The target is a DUF3870 domain-containing protein from Bacillota.

Target sequence: MYNKNTVYVIGHGKTSNDNAITERFKIFFIGFIIDTETDEIVDIGCSTTIPTTEEFIAGIFVGRKFDKFYEDIEQEVIRRYFGSSQKAIVVAYKDALKKYQEVKEKYY

Starting antibody Fv, with heavy chain (HC) and light chain (LC) each numbered sequentially: VH: EVQLVQSGAEVKKPGASVKVSCKASGYVFRWYSIHWVRQAPGQGLEWIGGIKIFSGKKVYRRKFQGRVTMTADTSTSTVYMELSSLRSEDTAVYYCARVVYWRFGDVWGQGTLVTVSS VL: DVQVTQSPSSLSASVGDRVTITCRSSQSLVDGDGKNKLSWYLHKPGKAPQLLIYEASNRASGVPDRFSGSGSGTDFTLTISSLQPEDFATYYCMQSYQSPYTFGQGTKVEIK

Predicted starting complex, target first:
Amino acid sequence: MYNKNTVYVIGHGKTSNDNAITERFKIFFIGFIIDTETDEIVDIGCSTTIPTTEEFIAGIFVGRKFDKFYEDIEQEVIRRYFGSSQKAIVVAYKDALKKYQEVKEKYY
Amino acid sequence: EVQLVQSGAEVKKPGASVKVSCKASGYVFRWYSIHWVRQAPGQGLEWIGGIKIFSGKKVYRRKFQGRVTMTADTSTSTVYMELSSLRSEDTAVYYCARVVYWRFGDVWGQGTLVTVSS
Amino acid sequence: DVQVTQSPSSLSASVGDRVTITCRSSQSLVDGDGKNKLSWYLHKPGKAPQLLIYEASNRASGVPDRFSGSGSGTDFTLTISSLQPEDFATYYCMQSYQSPYTFGQGTKVEIK
């Protein structure tokens, strides 16, 4: 159960290649639940079916602030996540952060 | 509000067991670990071990291996620490603490006094 | 096991004083991400410990600006820039670099 002051923002991890035929089956995304009073990441979910993968990604993000881009989060992904979605995680993070900043500015 | 609420004080005899509960609220329980730390009278803080909620994986300090069991009930957001074969030196205040990979103990339970006496 | 040792074991200070507490580790606490896995806690009798500093230098949420952490590798310092009446307590450092996690022996800060 999420507190009513939380919002859900979804970041999409499409790479720079927007070939719709090739990329439509490789869409990666991370949903972030953010507490708008503290800017804390409360929860995440991602487009993986592997529980260990989702747990690992959650461990990078949950409890961290979502008020700005943090280079050390990006570096932790680069250093520790060795899978095909590595870059997609970073892209999804940046995408969700942009959406959250827009939500905060407009509604909060 | 993020909270950890522990069960009440216990008085036990040597050789008995004690089971202390730690109920979590106000955050997503499965993404954090719960660790246990104790303080005997006049002593410092001593780490006992922890449990990752999502995976159920546990780590125990070696001196407690074989005497301590940590479990989690996700349906009630509660962690339990059971310590068996109690000795007088196990008399302490036992704390649960919320842990994430990069931040140990940003929230703590209020503590549970366990007294082991004959 | 990794040992951490605090200095001093106790000190007396007046409100407004600058207080420093040191923590020395038996080995480097720098992890693979370049983060120092050392934390500082405040503990008063009858209360739960309170996180002050994580990863050597980051203030936890809600912790006043007068608390700061510094150091790297094996040598770390907690500084209270202007001691307040609510700051007399026992302070602990803790390493989370390697299991078993270990606390320093504590530094009791008493008001003169």
């Amino acid at each position: 159960m999420y507190n009513k002051n939380t919002v859900y923002v979804i970041g999409h991890g499409k790479t720079s290649n927007d070939n719709a035929i090739t990329e439509r089956f490789k869409i990666f995304f991370i949903g972030f639940i953010i507490d708008t009073e503290t800017d804390e990441i409360v929860d995440i979910g991602c487009s993986t079916t592997i529980p260990t993968t989702e747990e690992f990604i959650a461990g990078i993000f949950v409890g961290r602030k979502f008020d700005k881009f943090y280079e050390d989060i990006e570096q932790e992904v680069i250093r520790r996540y060795f899978g095909s979605s590595q870059k997609a995680i970073v892209v999804a993070y940046k995408d969700a952060l942009k959406k959250y900043q827009e939500v905060k500015e407009k509604y909060y | 509000e993020v909270q950890l609420v522990q069960s009440g004080a216990e008085v036990k005899k040597p050789g008995a067991s004690v089971k202390v509960s730690c109920k979590a609220s106000g955050y997503v329980f499965r993404w954090y670990s719960i660790h246990w730390v104790r303080q005997a009278p006049g002593q410092g803080l001593e780490w006992i071990g922890g449990i990752k909620i999502f995976s159920g994986k546990k780590v125990y300090r070696r001196k407690f291996q074989g005497r301590v069991t940590m479990t989690a009930d996700t349906s009630t957001s509660t962690v339990y620490m059971e310590l068996s074969s109690l000795r007088s030196e196990d008399t302490a205040v036992y704390y649960c603490a919320r842990v994430v990979y990069w931040r140990f103990g940003d929230v703590w339970g209020q503590g549970t006094l366990v007294t082991v006496s004959s | 096991d990794v040992q951490v040792t605090q200095s001093p074991s106790s000190l007396s200070a007046s409100v407004g004083d600058r207080v420093t507490i040191t923590c020395r580790s038996s080995q480097s606490l720098v992890d693979g991400d370049g983060k120092n896995k050392l934390s500082w806690y405040l503990h008063k009798p009858g209360k739960a410990p309170q996180l002050l500093i994580y990863e050597a230098s980051n203030r936890a949420s809600g912790v006043p600006d007068r608390f700061s952490g510094s150091g790297s590798g094996t040598d770390f310092t907690l500084t209270i820039s202007s001691l307040q009446p609510e700051d007399f307590a026992t302070y602990y450092c803790m390493q989370s670099y390697q299991s078993p996690y270990t606390f320093g022996q504590g530094t009791k800060v008493e008001i003169k």

None of these binders has been made or assayed, so every structure and binding effect is a prediction.

The first variant combines HC W31L + HC Y101N + LC D33S. In CDR-H1, HC Trp31 hydrogen-bonds to target Asp43 and lies against Asp43, Glu54, Glu55, Ala58 and Val62. HC Tyr101 in CDR-H3 grazes target Gly59, Glu76 and Arg80, while LC Asp33 in CDR-L1 forms a salt bridge with target Arg79, close to Glu76. The predicted verdict is a loss. The complex cannot be modelled reliably, and no single change can be blamed, although shrinking the tryptophan plausibly costs surface coverage. The starting design remains the parent sequence, on which variants are built unless one improves on it.

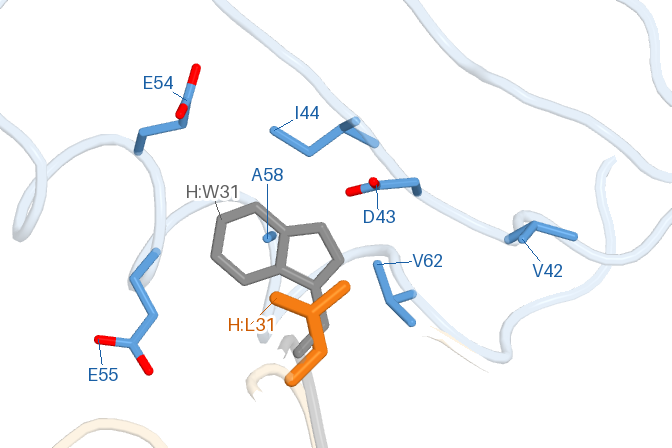
HC W31L, with the old side chain in gray, the new one in orange and target residues including Asp43, Glu54, Glu55, Ala58 and Val62 in blue. Dashes in these pictures mark polar contacts in a single prediction; the description keeps to bonds found in a majority of the models.

HC W31N alone replaces the tryptophan that reaches from target Asp43, on a strand, to the helix bearing Glu54, Glu55 and Ala58. With the parent sequence as the baseline, it lowers predicted affinity and is dropped. No dependable binding mode emerges. Asparagine can donate a hydrogen bond and leucine is hydrophobic, but this site probably needs the broad indole ring, which offers both properties.

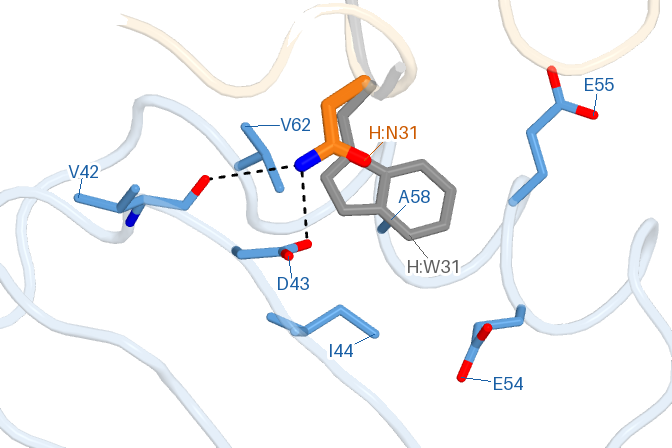
HC W31N beside target Asp43, Glu54, Glu55, Ala58 and Val62.

LC K35N changes a CDR-L1 lysine that rests against target Asp72 in a salt bridge. Carrying it, the binder is predicted to bind less well than the parent sequence, and its placement becomes uncertain. A short, neutral amide likely lacks both the reach and the charge to pair with the aspartate. The lysine stays.

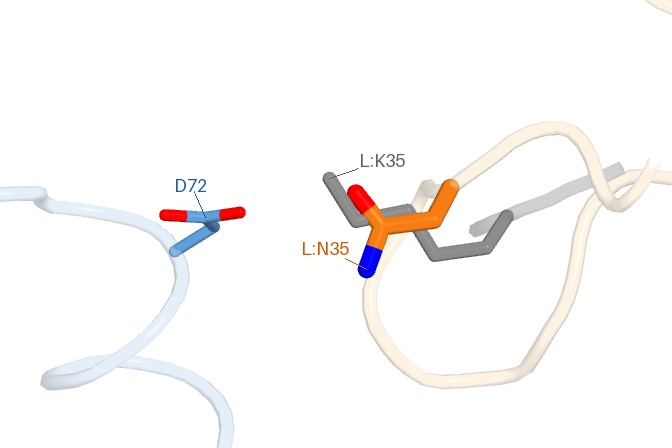
LC K35N with target Asp72.

LC D33V removes the aspartate that pairs with target Arg79 while sitting near the like charge of target Glu76. Introduced into this binder, it improves predicted binding and joins the parent sequence. LC Val33 nestles against target Glu76, Arg79 and Arg80. Relief of repulsion, together with nonpolar contact along these long side chains, appears to outweigh the lost salt bridge.

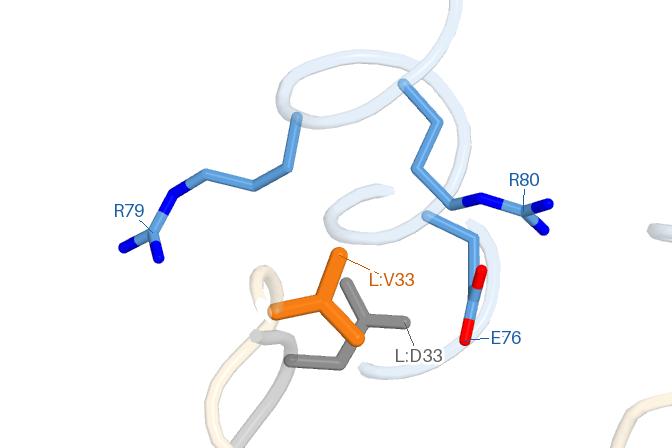
LC D33V among target Glu76, Arg79 and Arg80.

HC F54Y adds a hydroxyl to the CDR-H2 ring that leans on target Pro51 and Glu55. In a word, the prediction is neutral. Tyrosine meets the same residues, suggesting that the ring does the work and the hydroxyl adds little. The parent sequence keeps phenylalanine.

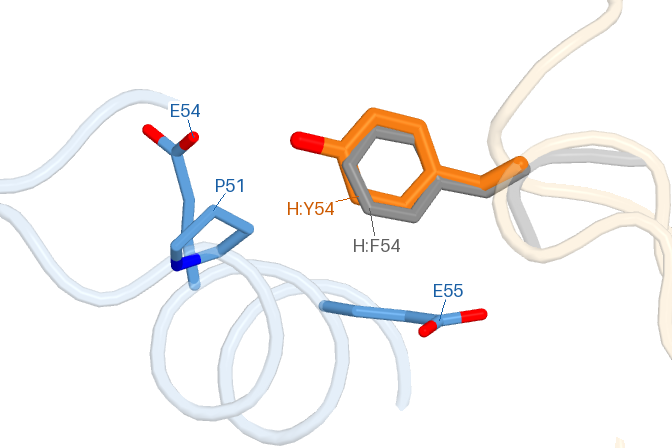
HC F54Y near target Pro51, Glu54 and Glu55.

HC R30K + LC G32D + LC K35I alters CDR-H1 and CDR-L1 together. HC Arg30 forms a salt bridge with target Asp43, LC Gly32 brushes target Arg79, and LC Lys35 pairs with target Asp72. The computed verdict is a large loss, with no trustworthy model of the complex, and nothing is kept. Isoleucine cannot form a salt bridge, and lysine may not reproduce the geometry of arginine, but this variant cannot separate the causes.

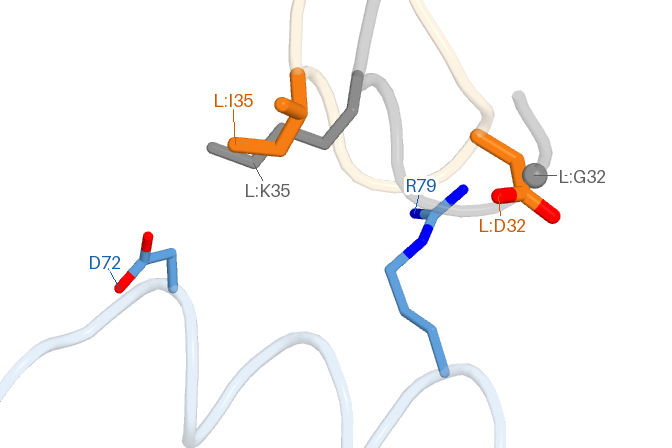
LC G32D + LC K35I with target Asp72 and Arg79.

HC V100I enlarges a CDR-H3 valine in marginal contact with target Gly59 and Val62. Predicted affinity stays about level with the parent sequence. HC Ile100 settles against target Val62, and HC Trp102 gains a hydrogen bond to that residue's backbone. These added contacts bring no clear benefit, and the change is not carried forward.

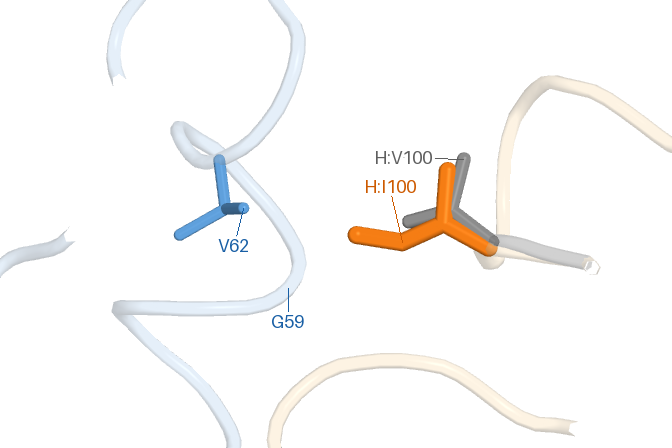
HC V100I beside target Gly59 and Val62.

HC R30Y puts an aromatic ring in place of the arginine paired with target Asp43. With this change, modelled binding is severely impaired relative to the parent sequence, and the antibody finds no well-defined position. Tyrosine supplies bulk but no positive charge, so the missing salt bridge is the likely cause. The arginine is retained.

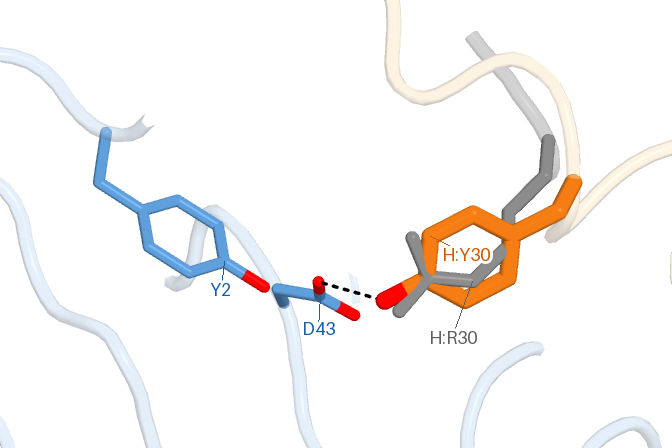
HC R30Y with target Tyr2 and Asp43.

HC W102F trims the CDR-H3 aromatic that lies on the target loop at Gly63 and Arg64. In this binder, it is a neutral change for predicted binding. Phenylalanine covers the same residues, so a smaller ring seems sufficient here. Tryptophan remains in the parent sequence.

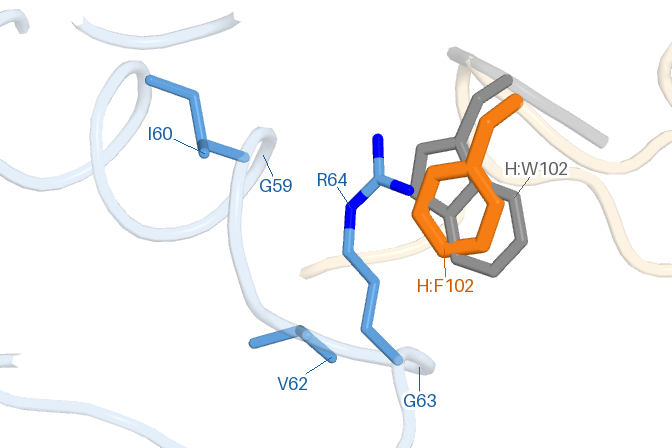
HC W102F alongside target Gly59, Ile60, Val62, Gly63 and Arg64.

HC R30N swaps the salt-bridge partner of target Asp43 for a small polar residue. Summed up briefly, the prediction is far worse, and the change is discarded. There is no reliable bound structure to inspect, but polarity alone apparently cannot replace the length and charge of arginine.

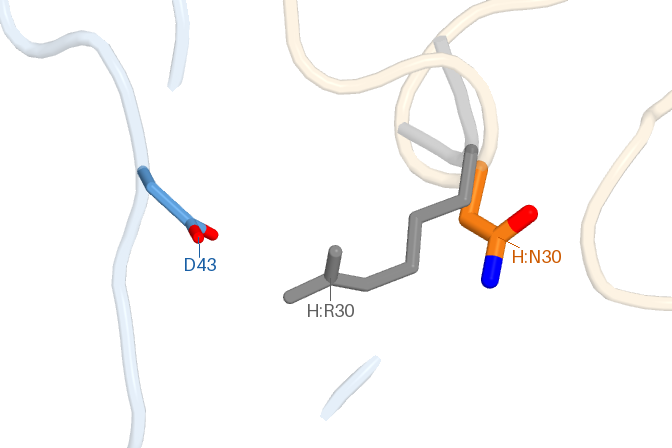
HC R30N with target Asp43.

HC F54H substitutes an imidazole for the phenyl ring that covers target Pro51 and Glu55. The predicted verdict is a loss, and phenylalanine stays. HC His54 still meets target Glu55 but no longer rests on Pro51. The smaller, more polar ring is probably a poorer match for the nonpolar face of proline than either phenylalanine or tyrosine.

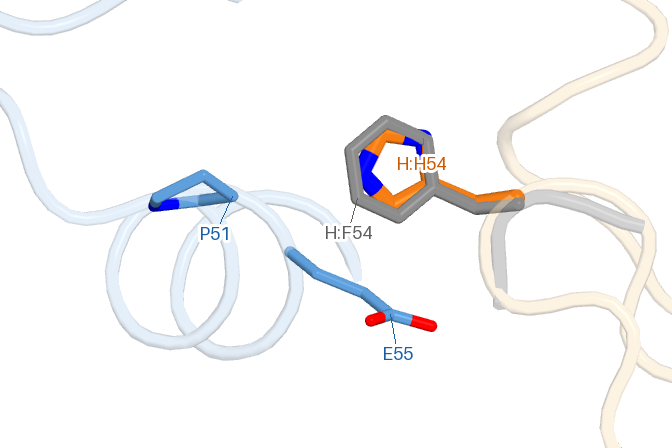
HC F54H with target Pro51 and Glu55.

HC V28A + HC Y101N + HC R103Y spans CDR-H1 and CDR-H3. HC Val28 sits against target Val42 and Asp43, HC Tyr101 rests on target Arg80, and HC Arg103 just reaches target Gly63. Together the changes lower predicted affinity, so the parent sequence stands. HC Ala28 keeps target Asp43 but loses Val42, HC Asn101 trades target Arg80 for a hydrogen bond to the Gly59 backbone, and HC Tyr103 only skims target Gly63. HC Trp102 also picks up contact with target Ile60 and Val62. The lost packing may outweigh these additions, though no change is isolated.

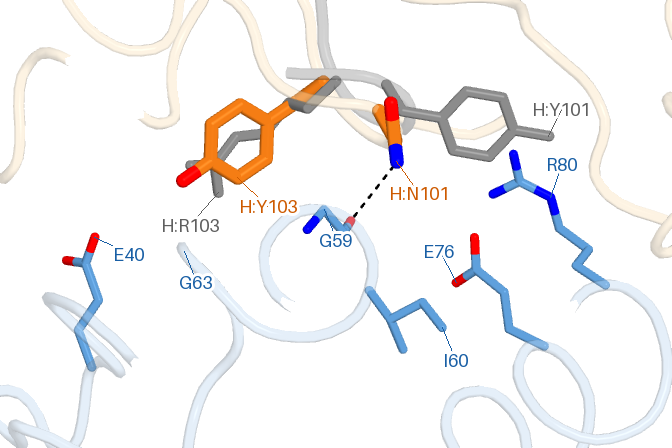
HC Y101N + HC R103Y with target residues including Gly59, Ile60, Gly63 and Arg80.

HC V100L returns to the valine that lightly touches target Gly59 and Val62. Carrying it, the binder is improved in predicted binding and becomes the parent sequence. HC Leu100 makes only glancing contact with target Val62 and Gly63, so the contacts do not explain the gain. Leucine branches farther from the backbone than valine or isoleucine, which might suit the shape of the loop.

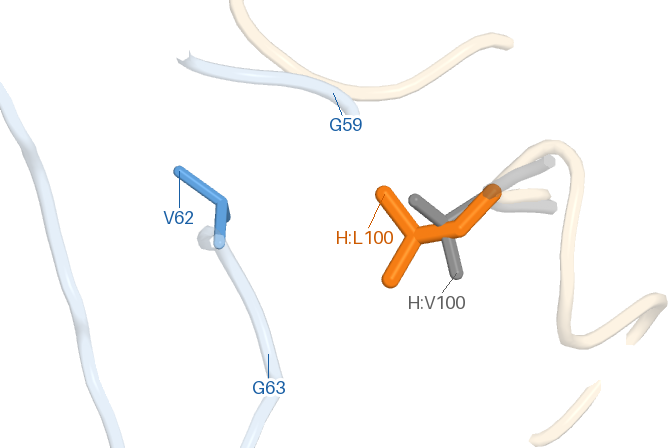
HC V100L beside target Gly59, Val62 and Gly63.

HC Y101P + LC G32I + LC S99E alters CDR-H3, CDR-L1 and CDR-L3. HC Tyr101 lies against target Arg80, the backbone of LC Gly32 hydrogen-bonds to target Arg79, and LC Ser99 has no consistent partner on the target. The combination is an improvement for predicted binding, and all three changes enter the parent sequence. HC Pro101 sits on target Gly59, LC Ile32 preserves the backbone bond to target Arg79, and LC Glu99 makes no lasting contact either. HC Leu100 now presses on target Val62, and HC Trp102 hydrogen-bonds to that residue's backbone. Proline may hold CDR-H3 in a shape that fits this surface, but the credit cannot be assigned to any one change.

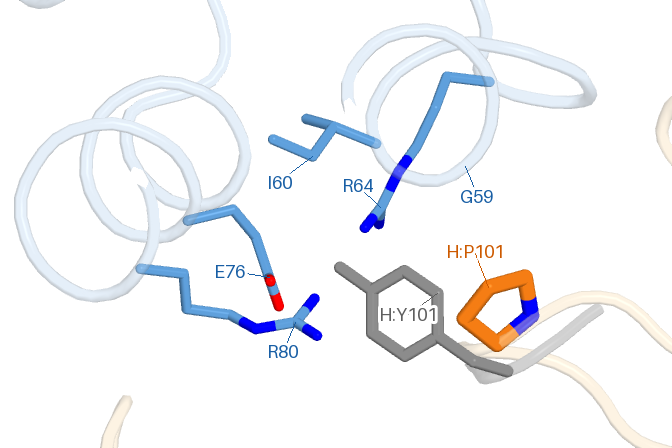
HC Y101P with target Gly59, Ile60, Arg64, Glu76 and Arg80.

HC F54Y is tried again in the updated parent sequence, where phenylalanine still lies on target Pro51 and Glu55. In a word, the computed effect is neutral. Tyrosine reproduces both contacts, again implying that the hydroxyl is tolerated without helping. Phenylalanine is kept.

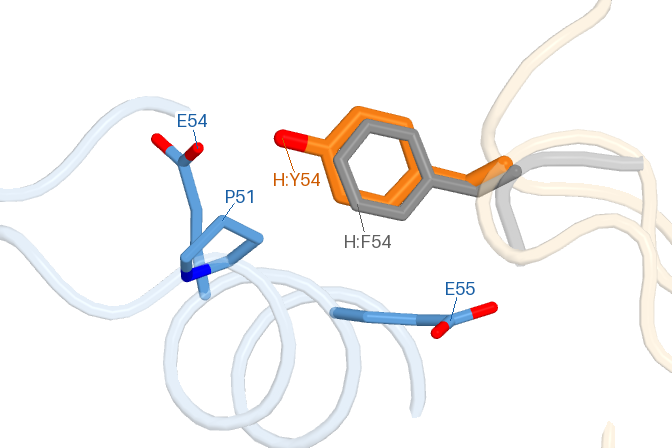
HC F54Y beside target Pro51, Glu54 and Glu55.

HC Y32M exchanges the CDR-H1 tyrosine resting on target Val62 for methionine. The predicted verdict is a large loss, and the change is dropped. The model gives no dependable placement of the antibody. A flexible hydrophobic chain may be unable to stand in for a flat ring, either in covering the valine or in supporting the antibody loop.

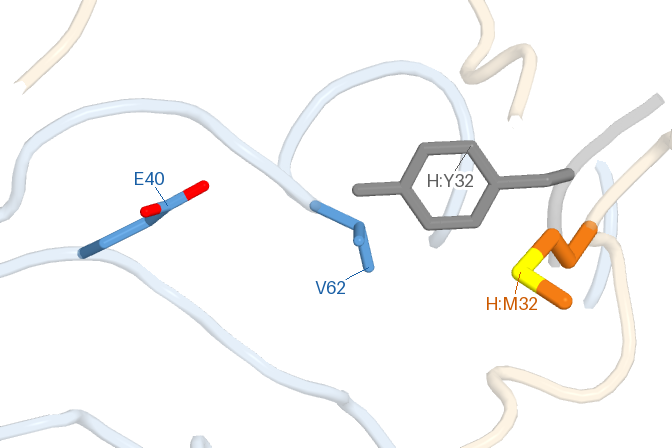
HC Y32M with target Glu40 and Val62.

HC R30Q places a neutral amide where arginine forms its salt bridge with target Asp43. With the parent sequence as the baseline, it sharply lowers predicted affinity and is not kept. HC Gln30 only grazes target Asp43. Elsewhere, HC Trp102 loses its hydrogen bond to the target Val62 backbone, and LC Glu55 comes near the like charge of target Asp72. These distant shifts suggest that the salt bridge helps position the whole antibody.

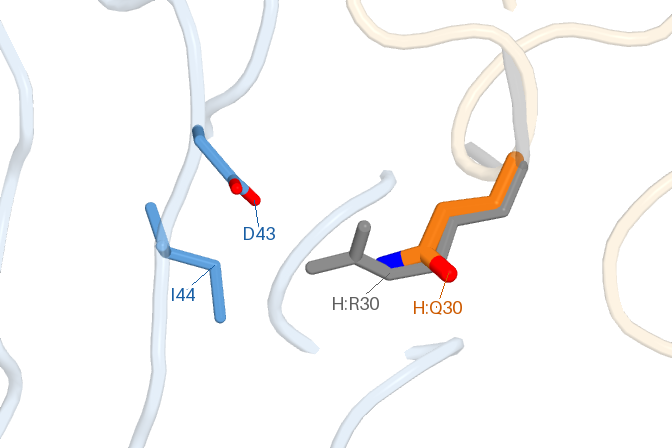
HC R30Q with target Asp43 and Ile44.

The best design overall carries HC V100L + HC Y101P + LC G32I + LC D33V + LC S99E. It is predicted to bind far better than the starting design, and its interface is modelled with confidence.

Final sequence: VH: EVQLVQSGAEVKKPGASVKVSCKASGYVFRWYSIHWVRQAPGQGLEWIGGIKIFSGKKVYRRKFQGRVTMTADTSTSTVYMELSSLRSEDTAVYYCARVLPWRFGDVWGQGTLVTVSS VL: DVQVTQSPSSLSASVGDRVTITCRSSQSLVDIVGKNKLSWYLHKPGKAPQLLIYEASNRASGVPDRFSGSGSGTDFTLTISSLQPEDFATYYCMQSYQEPYTFGQGTKVEIK

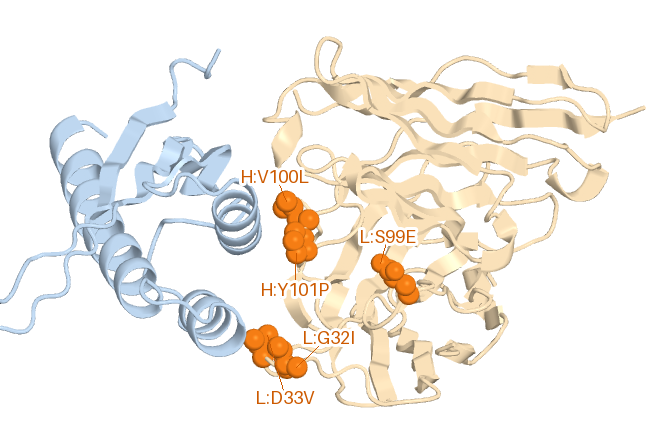
The final complex, with the target in pale blue, the binder in pale orange and the side chains that differ from the start as orange spheres.

Against this target, the predictions favor positive side chains opposite two aspartates: HC Arg30 for target Asp43 and LC Lys35 for target Asp72. They also favor aromatic coverage, with HC Trp31 spanning target Asp43 and the neighboring helix, HC Tyr32 on target Val62, and phenylalanine or tyrosine at HC 54 over target Pro51 and Glu55.

In CDR-H3, leucine is preferred at HC 100 beside target Val62, while tryptophan or phenylalanine at HC 102 can cover target Gly63 and Arg64. At LC 33, a small hydrophobic valine suits target Glu76, Arg79 and Arg80 better than aspartate does. HC Pro101, LC Ile32 and LC Glu99 are supported only as a set.

The predictions argue most strongly against neutral replacements for HC Arg30 and against methionine at HC 32. They also disfavor asparagine at HC 31 or LC 35, histidine at HC 54, and aspartate at LC 33 next to target Glu76, even though it can form a salt bridge there.